# A nanobody against an acidic surface of NrdH-redoxin

This site on NrdH-redoxin from Chloroflexota posed a mixed chemical problem. Acidic side chains and exposed backbone lay beside tyrosines and leucines, along a loop, a strand and the neighboring helices. A binder had to cover the nonpolar surface while replacing the hydrogen bonds that polar groups would otherwise make with water.

Target sequence: MARSFPVGRVDLSKEVVKLRKVKLYALSTCGWCRKTKRFLDANNVDYEYEYVDLLTGNDKVRALAEVEQYNPRKSFPTVVVQNGDTHVVIGYKESRLREVLGL

Starting nanobody: QVQLQESGGGLVQPGGSLRLSCAASGRTSSRSSEGWFRQAPGKGREFVASIRLRNGRTDYTDSVKGRFTISRDNAKNTMYLQMNNLKPEDTATYYCARTDSGSRLRYEYQADHWGQGTQVTVSS

Co-folded model of the target and the binder:
Amino acid sequence: MARSFPVGRVDLSKEVVKLRKVKLYALSTCGWCRKTKRFLDANNVDYEYEYVDLLTGNDKVRALAEVEQYNPRKSFPTVVVQNGDTHVVIGYKESRLREVLGL
Amino acid sequence: QVQLQESGGGLVQPGGSLRLSCAASGRTSSRSSEGWFRQAPGKGREFVASIRLRNGRTDYTDSVKGRFTISRDNAKNTMYLQMNNLKPEDTATYYCARTDSGSRLRYEYQADHWGQGTQVTVSS
């Protein structure tokens, strides 16, 4: 699983954005999760998402372990952005998302 | 309104090949992802393959890797699934699907639009 990288990349180039990974961990019944997903879509962000409450079996176990790695409280939404460094945004925080995503 | 229409299903012997098509109507965003799911009798609908329209990135379920190829003709607004070396376990109703979000398509709940399905039967 992805690890934190040393701080040192302050690069908003197209090339850095293309190599970036964005993942939203969410619940299908969560309004703030839907707002976060809507924000990502409105800003043309490429991402992956999972509704952890809709996963079963090994997929659910994996997803919860991943969430716990980044957010020990396992609250939703949790957005992980990896662009040389790892940034975690917990809850619907539009200003923080814009900063982390270079929007 | 987006409408998806599959074609190309049929009966084929093991080891054979088949190409499915999914014609889309309505506005299509380059940020959409499209894909194929299948449902065998008595089973749930499972992910087969997807393609992200903006960059052409593809994903496949493990059991079809190396045998199936997803592709898209953006000018014709049509997605394809080339299925080679077909096996009896590939027998299912195949559905095309599309999400209108910037997310990749991997799970049934991510699809915003579905086709009606086309039957693929692999039998000796």
């Amino acid at each position: 699983m992805a690890r934190s990288f040393p701080v040192g990349r302050v690069d908003l180039s197209k090339e850095v954005v293309k190599l970036r990974k964005v993942k939203l961990y969410a619940l299908s019944t969560c309004g703030w999760c839907r707002k976060t997903k809507r924000f990502l879509d409105a800003n043309n962000v490429d991402y992956e998402y999972e509704y952890v409450d809709l996963l079963t079996g090994n997929d659910k176990v994996r997803a919860l372990a991943e969430v716990e790695q980044y957010n020990p409280r396992k609250s939703f939404p949790t957005v992980v952005v990896q662009n040389g460094d790892t940034h975690v945004v917990i809850g619907y925080k539009e200003s923080r998302l814009r900063e982390v995503l270079g929007l | 309104q987006v409408q998806l229409q599959e074609s190309g299903g049929g009966l084929v012997q093991p080891g054979g090949s088949l190409r499915l098509s999914c014609a889309a109507s309505g506005r299509t965003s380059s940020r959409s992802s499209e894909g194929w799911f299948r449902q065998a009798p008595g089973k749930g609908r499972e992910f087969v393959a997807s393609i992200r329209l903006r960059n052409g990135r593809t994903d496949y379920t493990d059991s079809v890797k190396g045998r199936f190829t997803i592709s898209r003709d953006n000018a014709k607004n049509t997605m394809y699934l080339q299925m080679n070396n077909l096996k009896p376990e590939d027998t299912a109703t195949y559905y095309c699907a599309r999400t209108d979000s910037g997310s990749r398509l991997r799970y049934e709940y991510q699809a915003d639009h579905w086709g009606q399905g086309t039957q693929v039967t692999v039998s000796s």

All structures and changes in binding described here were computed, not measured. Residues were numbered sequentially along each chain, not by an antibody scheme. Each trial modified the current lead, initially the starting nanobody, and was compared with it.

## CDR3 along the target strand

In trial 1, Gln110Met in CDR3 sharply decreased predicted affinity. The glutamine had rested against target Tyr49 and hydrogen-bonded to its backbone. Methionine has similar reach but no amide, so losing that bond may explain why the variant had no reliable modelled placement.

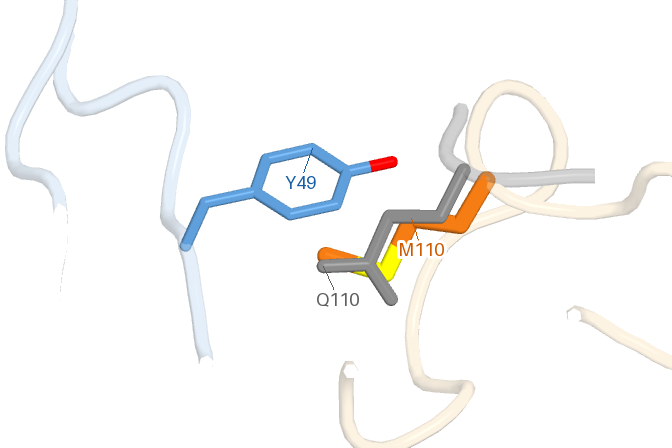
Gln110Met beside target Tyr49, with the old side chain gray, the new one orange and the target residue blue. These views use one predicted model apiece and draw its polar contacts as dashes; the text follows the consensus of the predictions, so the two can differ.

Trial 2, Leu105Ile in CDR3, left predicted affinity about the same. Neither isomer made lasting contact with the target, and the mutation was not kept.

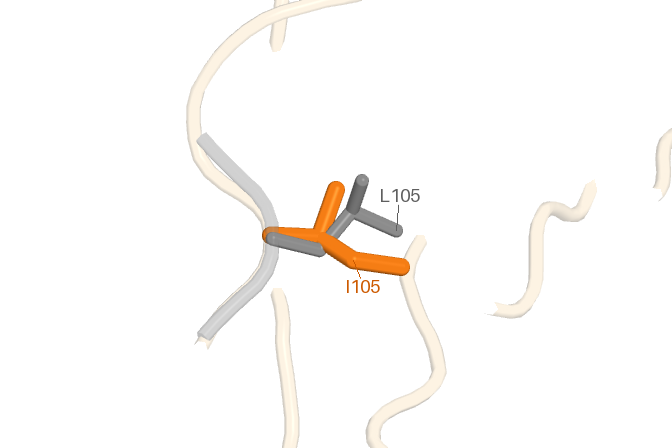
Leu105Ile, with no target residue close enough to draw.

Trial 3 combined Tyr109Ile and Gln110Tyr and was strongly disfavored by the calculation. Binder Tyr109 had lain against target Tyr49, Tyr51 and Leu54 while hydrogen-bonding to the Tyr51 backbone. The pair thus replaced two side chains that bonded to the strand, and no dependable complex emerged.

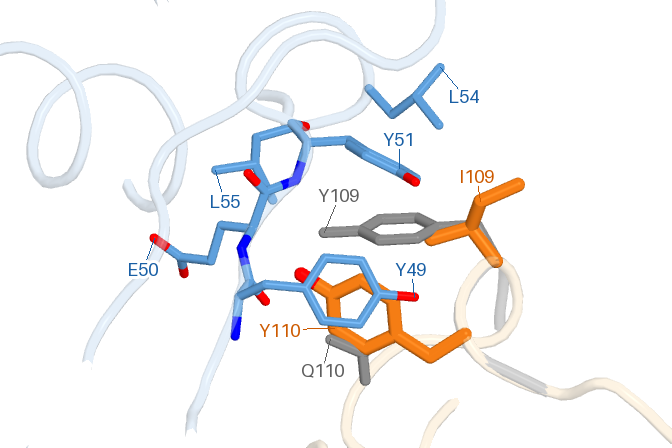
Tyr109Ile and Gln110Tyr overlaid on the earlier pose, near target Tyr49, Tyr51 and Leu54.

With Ser103Tyr in trial 4, predicted affinity decreased steeply. The small CDR3 serine had nestled against target Tyr47 and Tyr49. The variant could not be placed with confidence, perhaps because a ring did not fit there.

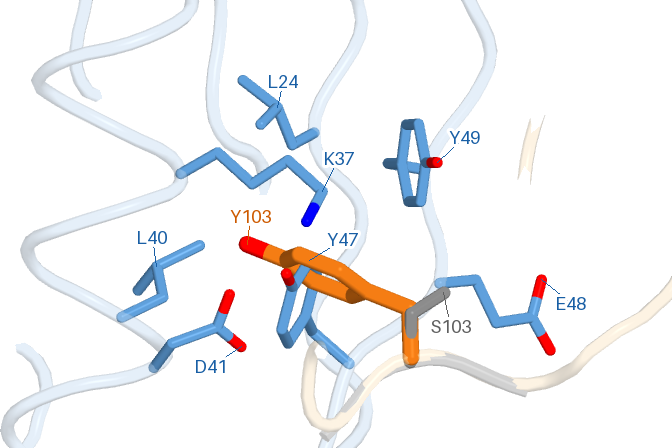
Ser103Tyr overlaid on the earlier pose, among target residues including Lys37, Asp41, Tyr47 and Tyr49.

## The acidic loop and its flanks

Trial 5 paired Arg52Tyr in CDR2 with Tyr107Asn in CDR3, and the calculation disfavored it. Arg52 had formed a salt bridge with target Asp46 and a hydrogen bond to the Tyr47 backbone. Binder Tyr107 had bonded to target Glu50 and leaned on Glu50 and Leu55. The nanobody adopted a different pose, in which neither replacement steadily touched the target.

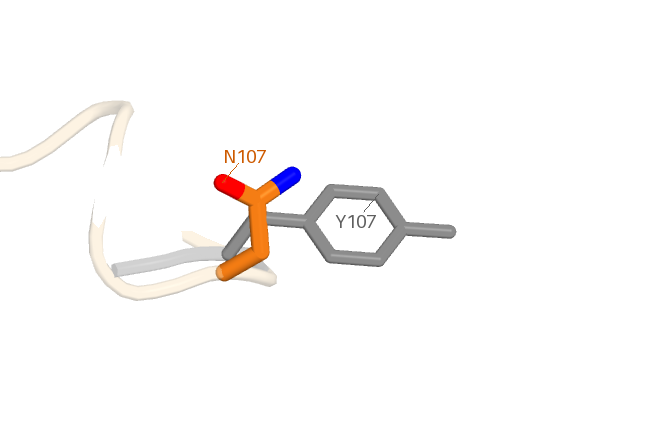
Tyr107Asn, with the old binder overlaid on the new pose and no target residue in range.

In trial 6, Ser103Asp with Tyr107Phe decreased predicted affinity. The pose again changed, and both positions lost their contacts. Either a carboxylate near an acidic surface or the missing tyrosine hydroxyl could have contributed.

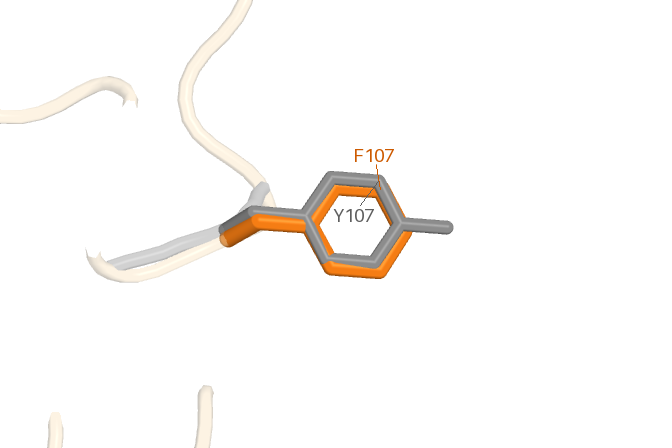
Tyr107Phe, with the old binder overlaid on the new pose and no target residue nearby.

Arg31Thr in CDR1 and Ser103Val, combined in trial 7, were heavily disfavored by the calculation. Arg31 had paired with target Asp46 and bonded to the backbone of Asn44 and Val45. Threonine lacks that reach and charge, while valine put a nonpolar branch in place of the serine hydroxyl. No convincing pose remained to help separate these effects.

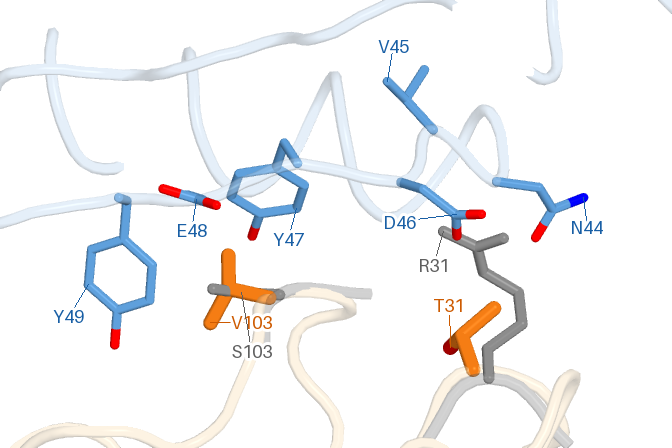
Arg31Thr and Ser103Val overlaid on the earlier pose, along target Asn44 through Tyr49.

Trial 8, Ser101Val with Ser103Ala, brought a large decrease in predicted affinity. Binder Ser101 had only grazed target Lys37, Asp41 and Tyr47. Both mutations removed CDR3 hydroxyls, and the placement became uncertain. Since alanine is small, crowding at position 103 was an unlikely cause here.

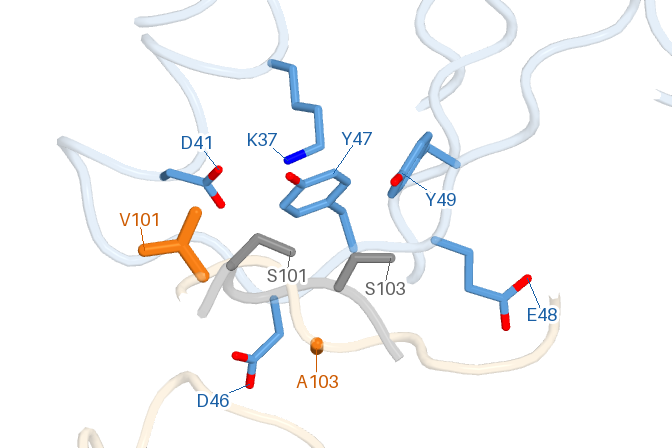
Ser101Val and Ser103Ala overlaid on the earlier pose, near target Lys37, Asp41, Tyr47 and Tyr49.

## Loop positions beside the contact surface

In trial 9, Ser32Gly in CDR1 increased predicted affinity, and the variant became the current lead. Neither residue steadily contacted the target. Binder Arg31 stopped packing against target Asn44, and binder Arg52 lost its salt bridge to target Asp46, so the contacts did not explain the gain.

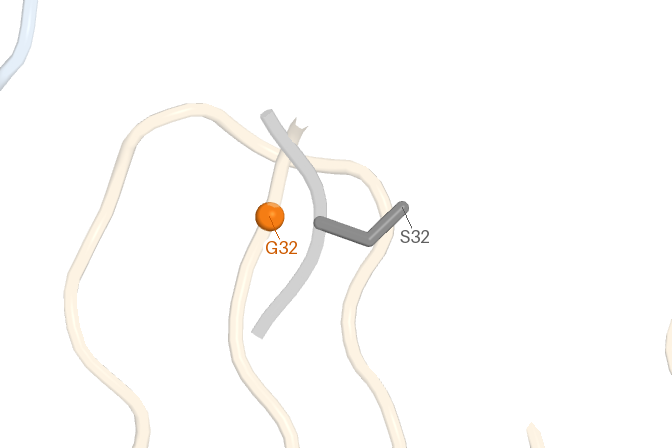
Ser32Gly, with no target residue within drawing distance.

Trial 10, Asp100Ser in CDR3, was disfavored by the calculation. Position 100 had no stable target partner before or after, although binder Ser101 gained a hydrogen bond to target Lys37. The contacts offered no reason for the decline.

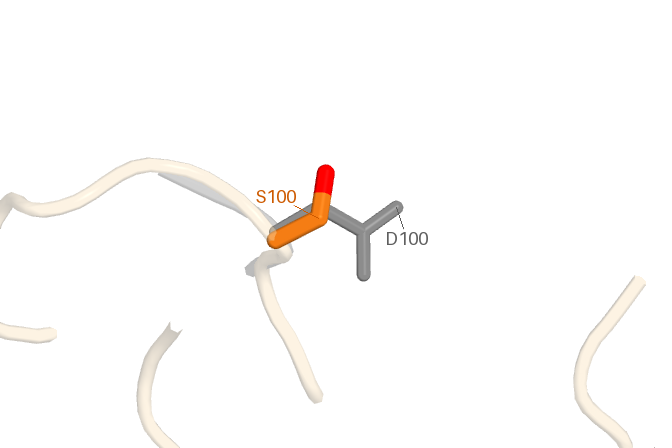
Asp100Ser, with no target residue near enough to show.

## Around target Asp46 and Tyr47

Arg52Lys and Ser103Gly in trial 11 greatly decreased predicted affinity. Lys52 formed a salt bridge with target Asp46 in place of the arginine's bond to the Tyr47 backbone. Gly103 gave up the serine's packing and bonded backbone to backbone with target Tyr47, while binder Arg104 lost its equivalent bond. The new polar contacts apparently did not make up for those lost.

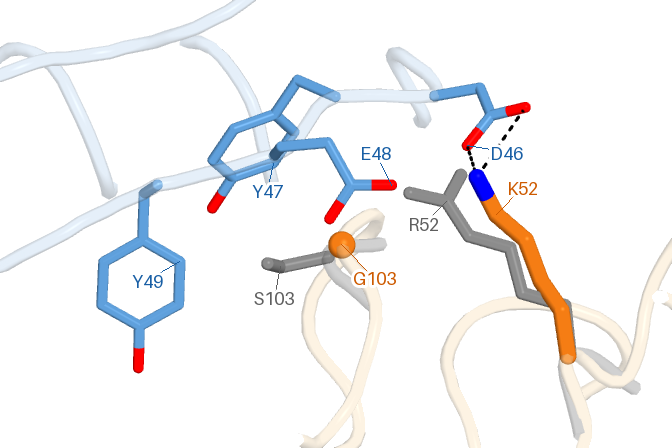
Arg52Lys and Ser103Gly beside target Asp46 through Tyr49.

Trial 12 combined Asp100Ser with Gly102Asn and was favored by the calculation, so both entered the current lead. Asn102 kept the glycine's backbone bonds to target Asp41 and Tyr47. It added packing against target Val45 and hydrogen bonds to Asp46 and the backbone of Asn44 and Val45. Among other shifts, binder Arg52 regained its salt bridge to target Asp46. Because Asp100Ser alone had been disfavored, the gain pointed to Asn102, whose short, neutral amide plausibly suited this polar loop.

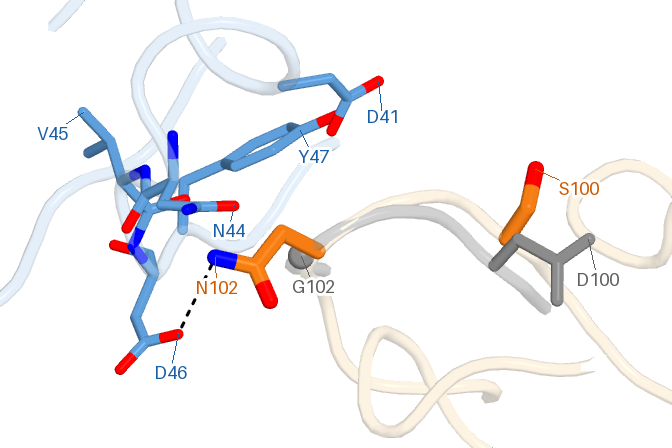
Gly102Asn and Asp100Ser with target Asp41 and Asn44 through Tyr47.

Asn102Lys, in trial 13, caused predicted affinity to decrease sharply. The asparagine's hydrogen-bond network gave way to a complex that could not be reliably modelled. A positive charge might seem suited to nearby aspartates, but length and bonding geometry probably mattered more.

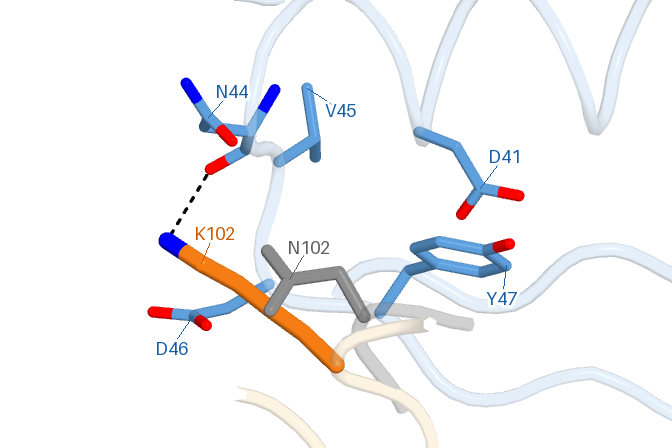
Asn102Lys near target Asp41 and Asn44 through Tyr47.

Trial 14 joined Arg31Leu to Ser103Asp, and the calculation strongly disfavored the pair. Leu31 traded a hydrogen bond to the target Asp41 backbone for packing against Asn44. Asp103 took over the backbone bond to target Tyr47 from binder Asn102, but brought its negative charge close to target Asp46. Repulsion was a plausible contributor, consistent with trial 6.

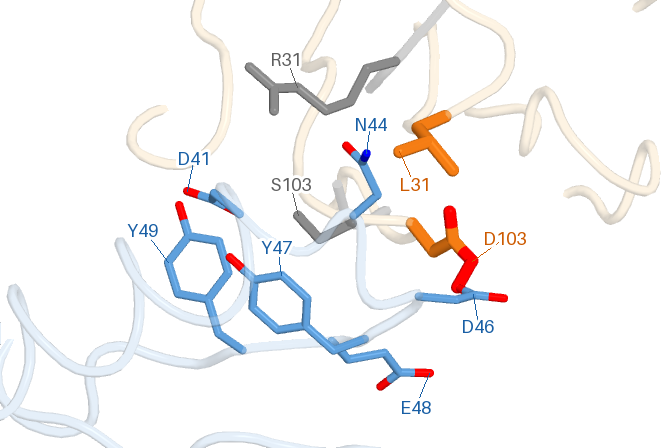
Ser103Asp and Arg31Leu among target residues including Asp41, Asn44, Asp46 and Tyr47.

In trial 15, Arg31Lys made little difference to predicted affinity and was not carried forward. A hydrogen bond to target Asn44 replaced the one to the Asp41 backbone, suggesting that either long, basic side chain could serve.

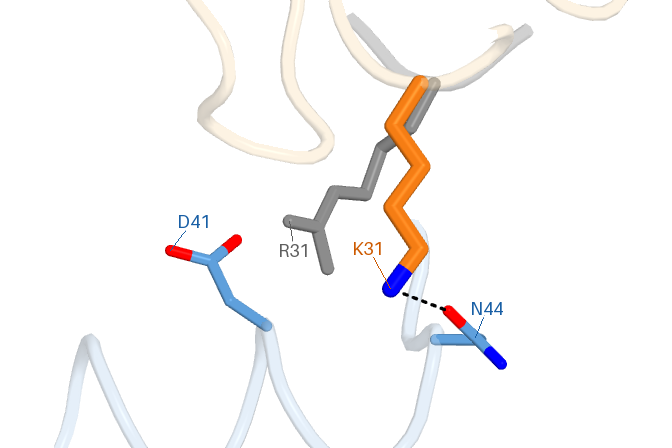
Arg31Lys with target Asp41 and Asn44.

## CDR2 and the CDR3 rim

Arg52Ile with Leu105Ile increased predicted affinity in trial 16, and this variant became the current lead. Ile52 gave up the salt bridge to target Asp46 and only brushed Glu48. Binder Ser101 gained a hydrogen bond to target Asp41 and packing against Tyr47. Binder Asn102 exchanged its bonds to target Asp41 and the Asn44 and Val45 backbone for one to the Asn44 side chain. Leu105Ile had been neutral in the starting nanobody, so Arg52Ile may have let CDR3 settle differently, though it was never tested alone.

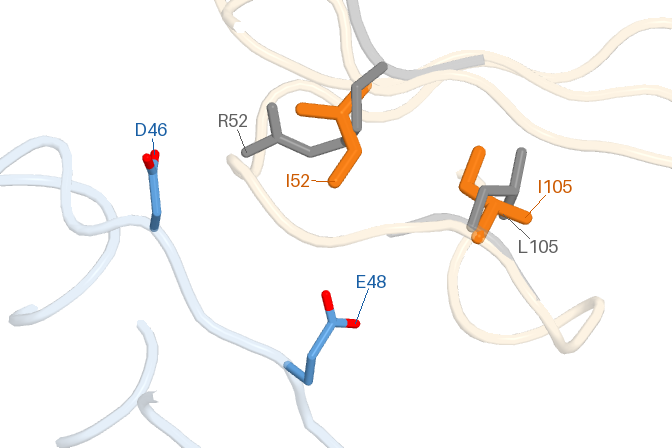
Arg52Ile and Leu105Ile with target Asp46 and Glu48.

Trial 17, Arg54Tyr in CDR2 with Tyr109Phe, was disfavored by the calculation. Tyr54 touched and hydrogen-bonded to target Asp46, but lacked the arginine's salt bridge there and its bonds to Asn44. Phe109 still covered the target patch around Tyr49, Tyr51 and Leu54, without bonding to the Tyr51 backbone. Broader packing seemed insufficient to offset the polar losses at one or both positions.

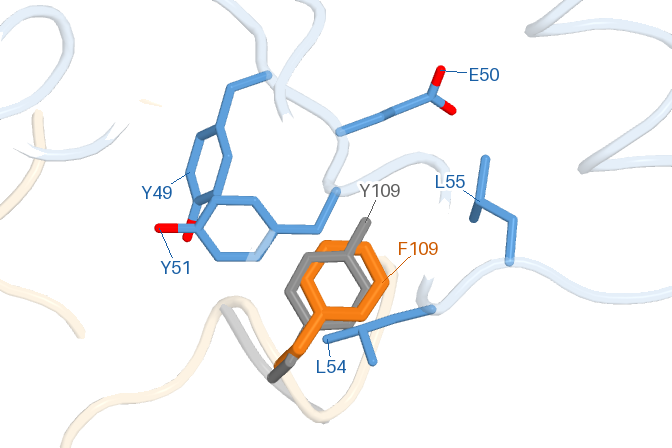
Tyr109Phe against target Tyr49, Glu50, Tyr51, Leu54 and Leu55.

In trial 18, Ile52Val with Tyr107Asn produced a large decrease in predicted affinity. Binder Tyr107 had by then rested on target Leu55 and bonded to Asp59, whereas binder Ile52 made only marginal contact. No trustworthy pose was found. Asparagine may have been too short to replace the tyrosine, but neither trial containing Tyr107Asn isolated it.

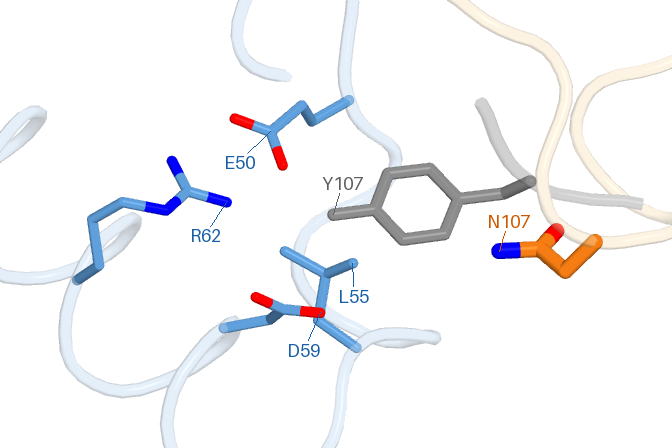
Tyr107Asn near target Glu50, Leu55, Asp59 and Arg62.

## The whole interface

The best design came from trial 16 and carried Ser32Gly, Arg52Ile, Asp100Ser, Gly102Asn and Leu105Ile. The calculation strongly favored it over the starting nanobody and modelled its interface with confidence.

Final sequence: QVQLQESGGGLVQPGGSLRLSCAASGRTSSRGSEGWFRQAPGKGREFVASIILRNGRTDYTDSVKGRFTISRDNAKNTMYLQMNNLKPEDTATYYCARTSSNSRIRYEYQADHWGQGTQVTVSS

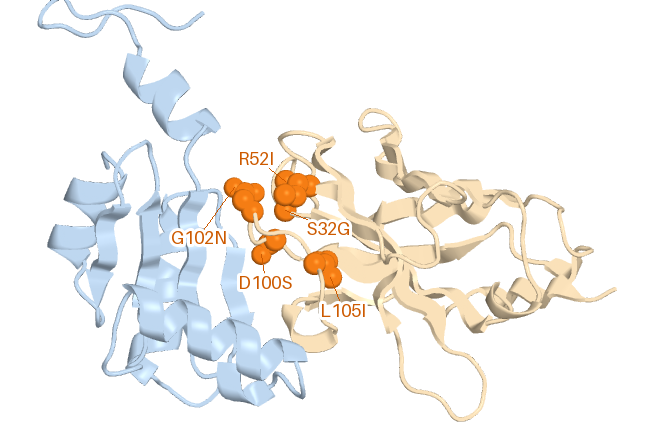
The final complex, with the target pale blue, the binder pale orange and side chains that differ from the start as orange spheres.

The predictions favored a binder whose CDR3 hydrogen-bonded to the target's exposed backbone while covering the adjacent nonpolar side chains. On the binder, this meant amides at Asn102 and Gln110, small hydroxyl-bearing residues at Ser101 and Ser103, and rings able to both pack and bond at Tyr107 and Tyr109. Single mutations supported the choices at 102, 103 and 110, while the others rested on contacts and paired mutations.

Positive charge appeared useful in specific places: binder Arg54 paired with target Asp46, and binder Arg104, never mutated, with target Glu48. Binder position 31 accepted arginine or lysine, and position 52 needed no salt bridge. The predictions argued against lysine at 102, against replacing Ser103, whether with a bulky, acidic or smaller residue, and against giving up hydrogen bonds to the target strand for nonpolar surface alone.